# Mutating a nanobody against a DUF3006 protein

An aspartate on a β-strand, flanked by aliphatic residues and followed by an acidic loop, marks this site on a DUF3006 domain-containing protein from Eubacteriales. The binder is a nanobody, and each chain is numbered sequentially as shown. All structures and outcomes here come from computational prediction, with nothing measured.

Target: MIYKVLDIIEPDFGCEGLPDGQVPMDDVVLLDEDNNKKVIKQGDMYLYQMDINVGDKVVIVDNKLKKA

Starting nanobody: QVQLQESGGGLVQPGGSLRLSCAASGFTVSTHLMGWFRQAPGKEREFVAASLSDVGLTNYADSVKGRFTISTDNAKNTVYLQMNSLNSGDTAVYYCAARELGGRRGRRPEDYEYWGQGTQVTVSS

Folding the sequences together gives this model.
Amino acid sequence: MIYKVLDIIEPDFGCEGLPDGQVPMDDVVLLDEDNNKKVIKQGDMYLYQMDINVGDKVVIVDNKLKKA
Amino acid sequence: QVQLQESGGGLVQPGGSLRLSCAASGFTVSTHLMGWFRQAPGKEREFVAASLSDVGLTNYADSVKGRFTISTDNAKNTVYLQMNSLNSGDTAVYYCAARELGGRRGRRPEDYEYWGQGTQVTVSS
Repeated sequence: MIYKVLDIIEPDFGCEGLPDGQVPMDDVVLLDEDNNKKVIKQGDMYLYQMDINVGDKVVIVDNKLKKA
Repeated sequence: QVQLQESGGGLVQPGGSLRLSCAASGFTVSTHLMGWFRQAPGKEREFVAASLSDVGLTNYADSVKGRFTISTDNAKNTVYLQMNSLNSGDTAVYYCAARELGGRRGRRPEDYEYWGQGTQVTVSS
């Protein structure tokens, strides 16, 4: 199923840094083809590495977002 | 015109409970990222909680987890903050805030577009 990224919410960390030993996790709000919303957690750095941004079309493979 | 109006603040003893309300007009709370912030005298406005009720998402500051609960009543277009086990460190002006989806971030005051006027919560012995 193809989703559209509606929002990326960074819940826990400011620019001052991360808690020791933790990777920032974002709540990614997705819209499916039936206009239903869902949320998936993804690493903030992973989203940057994969260049996943609001407005992109994506698929979920093994609990990871990939551009469609 | 977008408006947010907080209510429910007041004086409460340590260990007590209080429920704050944030009535919204000009937009639908269920489709916005809704947040609660607080500001104690001489301190910066700090994040308390946020919700996106459309997907059942809630986030809390570590200092309030397990004591505070954010919720919504979509029929009344209203967001609530249930505050339990209050202590003197919770004394502050509490603010309701909102932003549209399509953004990134949600923990800093500058991430939010709309703000209420605030309601005072005082926890005193």

Each trial mutates the running best, initially the starting nanobody.

## Trial 1: L57R

L57 in CDR2 packs against target D27 and V39. Is it correct to say that L57R outperforms the running best in predicted binding?

Result: Incorrect; it underperforms, and no reliable pose emerges. Arginine may suit the partly nonpolar surface poorly, despite the nearby aspartate.

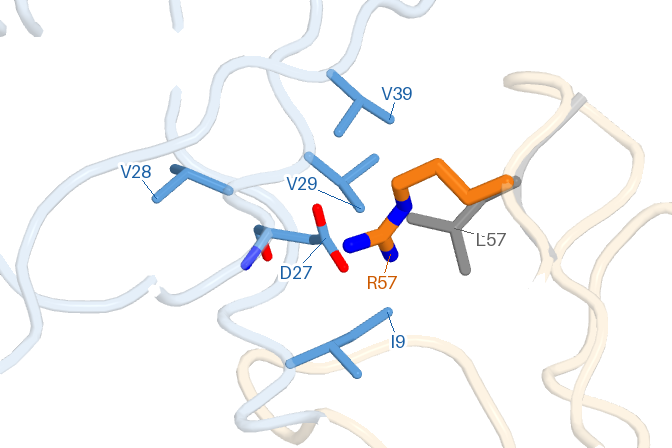
L57R (old side chain gray, new orange) is overlaid on the earlier pose by target D27 and V39 (blue). Throughout, dashed lines are the polar contacts of just the one model drawn; the text goes by what most predictions agree on, which may be fewer bonds.

## Trial 2: L52P+L57Y

In CDR2, L52 touches target V29, and L57 touches target D27 and V39. Is this variant predicted to bind more strongly or more weakly?

Result: More weakly, with its placement uncertain. Proline could distort the loop or tyrosine could crowd it; their effects cannot be separated.

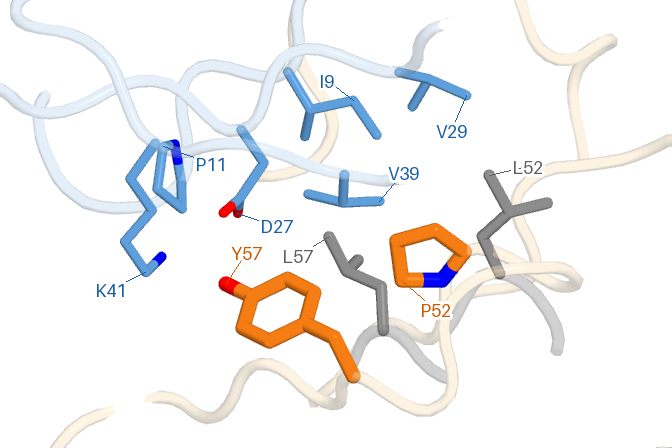
L52P+L57Y is overlaid on the earlier pose near target D27, V29 and V39.

## Trial 3: V55K

V55 in CDR2 rests against target K37 and V39. Is V55K tolerated without loss of predicted affinity?

Result: No, predicted affinity falls, and the docking is unreliable. Lysine probably replaces nonpolar packing with repulsion from target K37.

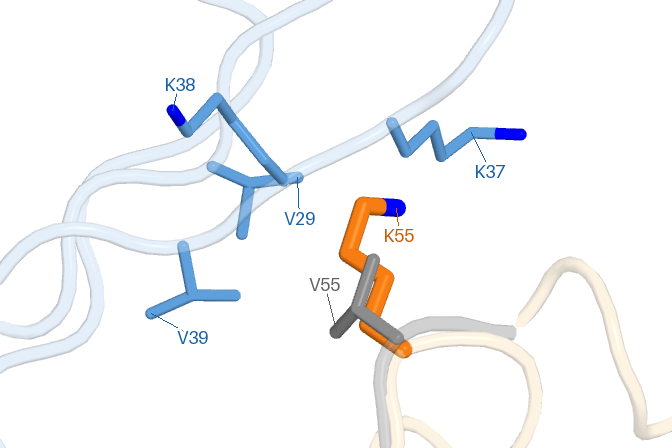
V55K is overlaid on the earlier pose beside target K37 and V39.

## Trial 4: G103F

The backbone of G103 in CDR3 hydrogen-bonds to target D7. Does G103F outperform the running best in predicted binding?

Result: Yes, by a wide margin, and it is carried forward. F103 keeps that bond and pairs with the backbone of target I8. Binder R104 gains contacts with target L47 and the D44 backbone. Binder R105 trades its salt bridge to target E10 for a backbone bond, while R107 lets go of target D12. Replacing flexible glycine may settle the loop along the target strand.

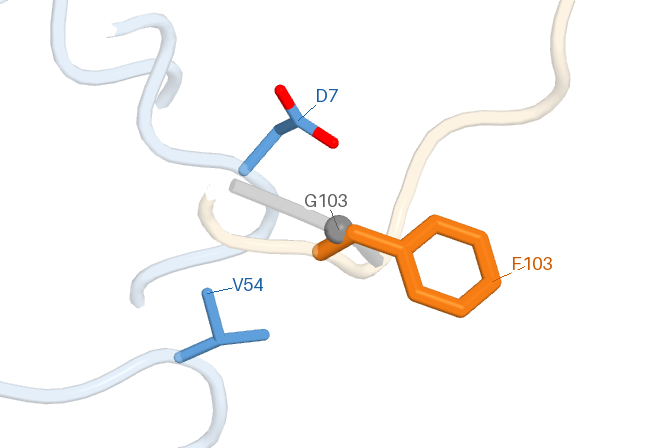
G103F is shown with target D7 and V54.

## Trial 5: H32Y

H32 in CDR1 has no lasting target contact. Is H32Y a stronger or weaker predicted binder?

Result: Neither, about on par, so H32 stays. Tyrosine also makes no lasting contact, which likely explains the tie.

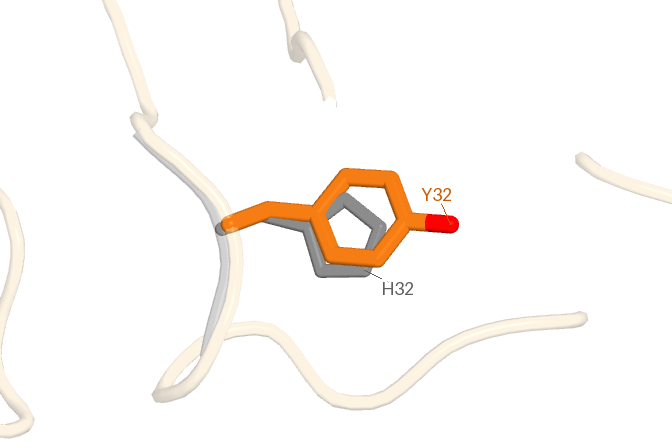
H32Y is shown with no target residue close enough to draw.

## Trial 6: L33P

L33 in CDR1 packs against target I9. Is L33P tolerated without loss of predicted affinity?

Result: No, it drops. Proline leaves I9 and only grazes target D7. Binder L57 gains target V39, but V55, N59 and L101 lose target K38, D27 and L6, respectively. Lost nonpolar packing is a plausible cause.

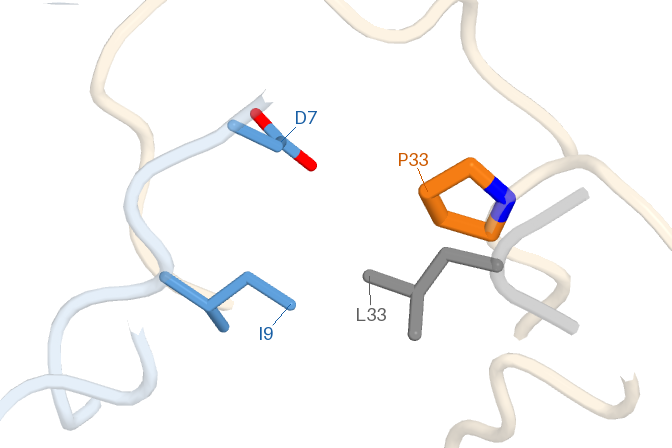
L33P is shown near target D7 and I9.

## Trial 7: L33P+R107Y

Both L33 in CDR1 and R107 in CDR3 touch target I9. Is it correct that this variant outperforms the running best in predicted binding?

Result: Correct, and both mutations are carried forward. Y107 covers target I9 and D12, while P33 has no steady contact. Binder F47 gains target D12 and binder D54 packs on target K37, though the losses of trial 6 recur. Since L33P alone does worse, tyrosine likely supplies the gain, perhaps by offering the target loop a broad ring.

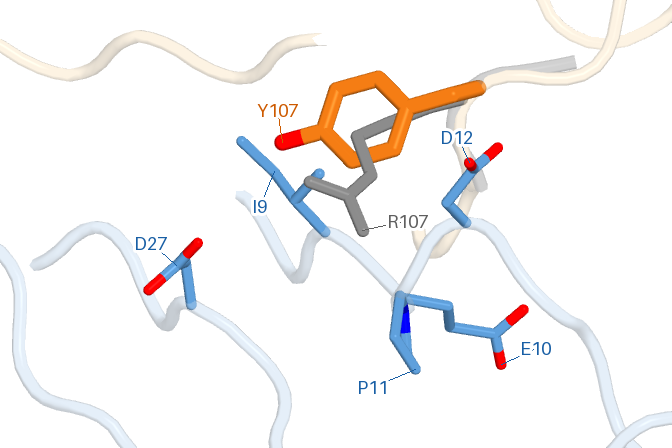
R107Y is shown beside target I9, P11 and D12.

## Trial 8: E113D

E113 in CDR3 makes no steady target contact. Is E113D predicted to bind more strongly or more weakly?

Result: More strongly, and it joins the running best. The shorter aspartate also lacks steady contacts, so the interface does not explain the gain.

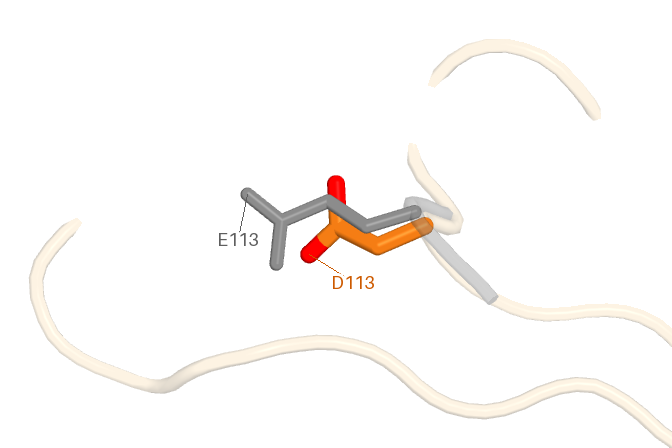
E113D is shown with no target residue in drawing range.

## Trial 9: R104M+Y107R

In CDR3, R104 forms salt bridges with target E10, D26 and D44 and packs against target I8, L47 and Y48. Y107 lies on target I9, P11 and D12. Is this pair tolerated without loss of predicted affinity?

Result: No, the predicted loss is large, with no dependable pose. Methionine cannot form salt bridges, and arginine undoes the apparent gain at 107. Either or both could be responsible.

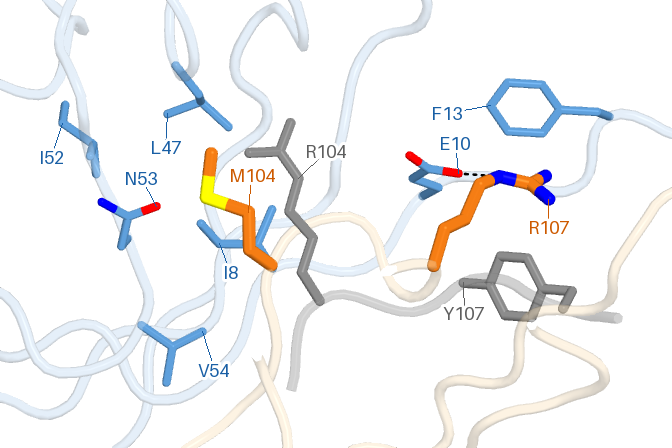
R104M+Y107R is shown with target residues including I8, E10 and L47.

## Trial 10: V29A

Binder V29 in CDR1 has no lasting target contact. Does V29A outperform the running best in predicted binding?

Result: No, performance is on par, and valine stays. Alanine likewise stays off the target, so trimming this side chain seems to matter little.

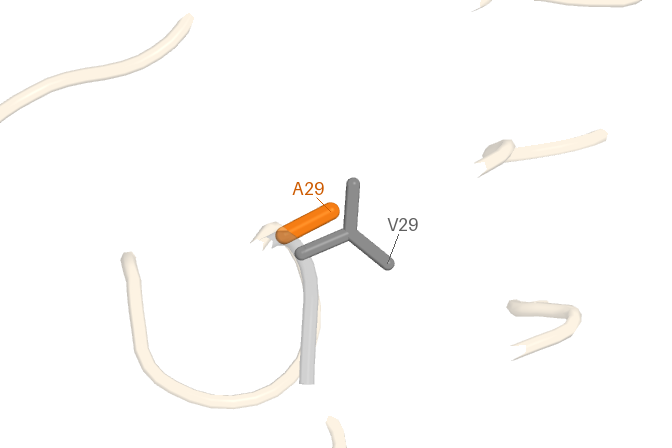
Binder V29A is shown with no target residue near enough to include.

## Trial 11: F103G

The backbone of F103 in CDR3 bonds to target D7 and I8. Is F103G a stronger or weaker predicted binder?

Result: Weaker. Glycine keeps both bonds, although binder Y107 loses target D12. Phenylalanine is therefore unnecessary for those bonds and may help by restraining the loop.

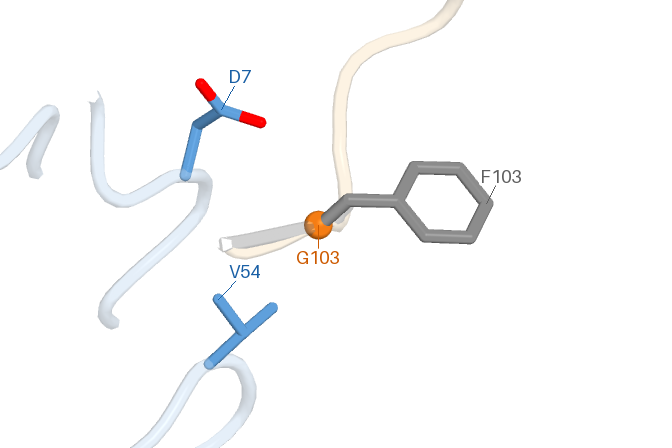
F103G is shown near target D7 and V54.

## Trial 12: L57I+Y107F

L57 in CDR2 touches target D27, and Y107 in CDR3 covers target I9, P11 and D12. Is this pair tolerated without loss of predicted affinity?

Result: Yes, it is about unchanged, and the running best stands. I57 adds target V39, F107 loses target D12, and binder L52 leaves target V29. Keeping an aliphatic chain and an aromatic ring may suffice, though opposing effects could cancel.

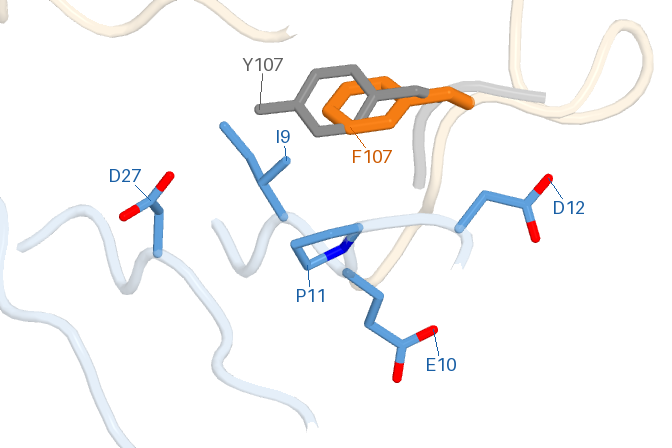
Y107F is shown beside target I9, P11 and D12.

## Trial 13: H32Y+Y107P

H32 in CDR1 has no steady contact, while Y107 in CDR3 spans target I9, P11 and D12. Is it correct that this variant outperforms the running best in predicted binding?

Result: Incorrect; it falls far short. P107 retains target P11 and D12 but loses I9, and Y32 stays off the target. H32Y was neutral earlier, so the likelier culprit is proline, which removes the ring's broad face and constrains the backbone.

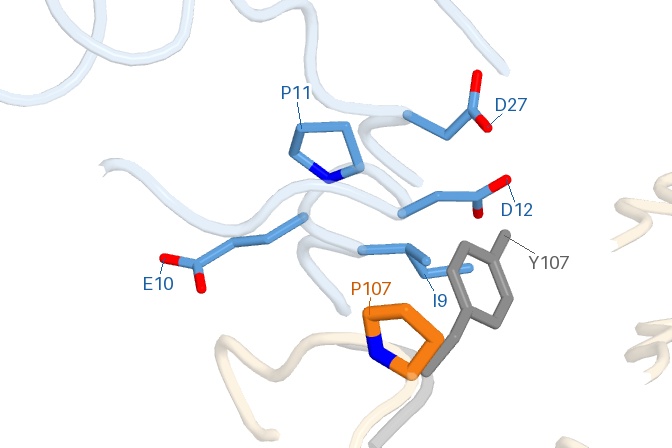
Y107P is shown with target I9, P11 and D12.

## Trial 14: T31P

The backbone of T31 in CDR1 hydrogen-bonds to target K37. Is T31P predicted to bind more strongly or more weakly?

Result: Far more weakly. P31 only brushes K37, and binder D54 stops packing against it. Proline's rigid ring probably shifts the backbone out of bonding position.

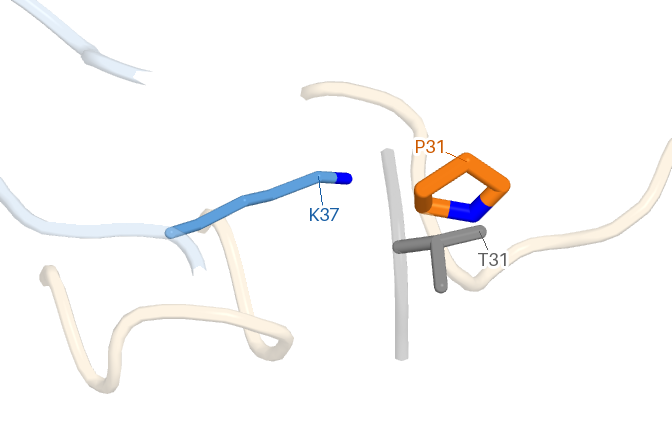
T31P is shown next to target K37.

## Trial 15: R105A

R105 in CDR3 pairs backbone to backbone with target I8 and E10. Is R105A tolerated without loss of predicted affinity?

Result: No, it declines. Alanine preserves both bonds, so the contacts leave this unexplained. Arginine may offer longer-range attraction to the acidic surface.

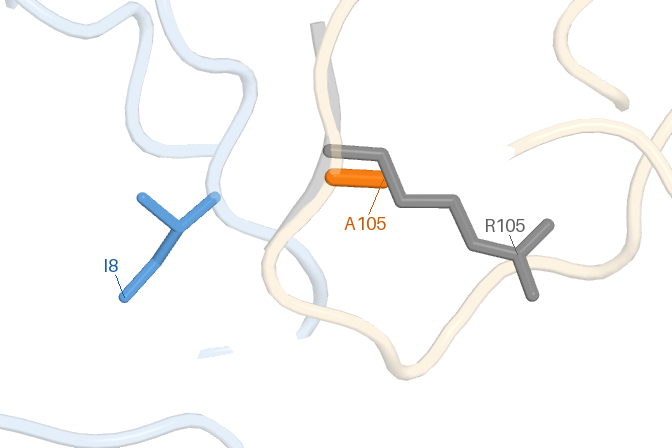
R105A is shown beside target I8.

## Trial 16: G102V

The backbone of G102 in CDR3 bonds to target L6 and D7. Does G102V outperform the running best in predicted binding?

Result: No, it does far worse and cannot be placed with confidence. Branched valine may lack room, or may resist a backbone shape that glycine allows.

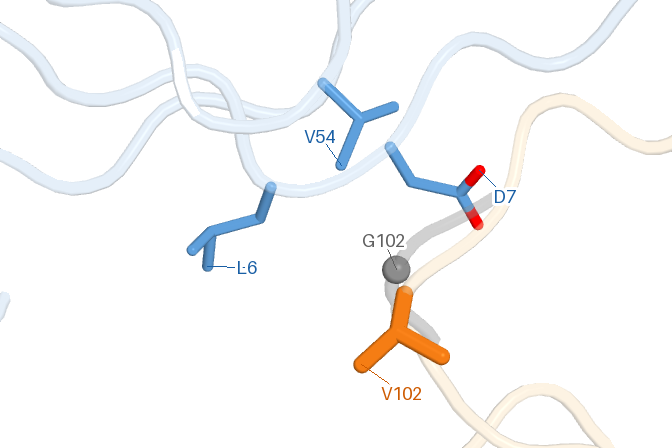
G102V is shown with target L6, D7 and V54.

## The final design

The overall best is L33P+G103F+R107Y+E113D, from trial 8. It is predicted to bind far better than the start, with moderate confidence in the modelled interface.

Final nanobody: QVQLQESGGGLVQPGGSLRLSCAASGFTVSTHPMGWFRQAPGKEREFVAASLSDVGLTNYADSVKGRFTISTDNAKNTVYLQMNSLNSGDTAVYYCAARELGFRRGYRPEDYDYWGQGTQVTVSS

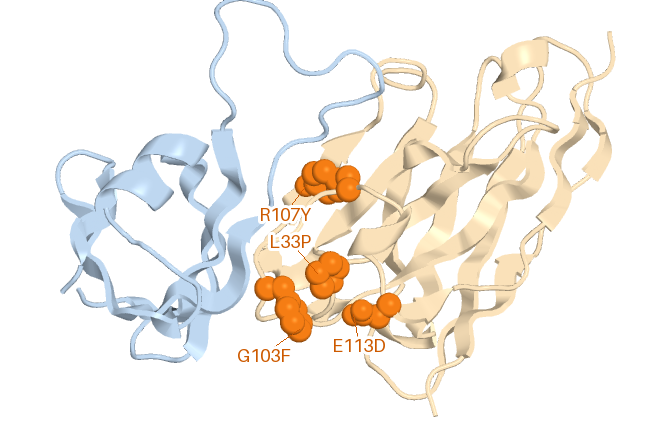
The final complex shows the target in pale blue, the binder in pale orange and the mutated side chains as orange spheres.

## What this target wants

The predictions favor a CDR3 whose backbone bonds along target L6, D7, I8 and E10. On the binder, they prefer glycine at 102, phenylalanine over glycine at 103, and arginine over alanine at 105. R99 pairs with target D7, and R104 reaches target E10, D26 and D44, though neither is tested alone. An aromatic ring at 107 suits target I9 and P11. D113 is favored for unclear reasons, while P33 shows no benefit of its own.

In CDR2, the predictions favor aliphatic side chains at 52, 55 and 57 against target D27, V29 and V39, with binder D54 and the T31 backbone holding target K37. They argue against positive charge at 55 or 57, valine at 102, and proline at 31 and probably 107.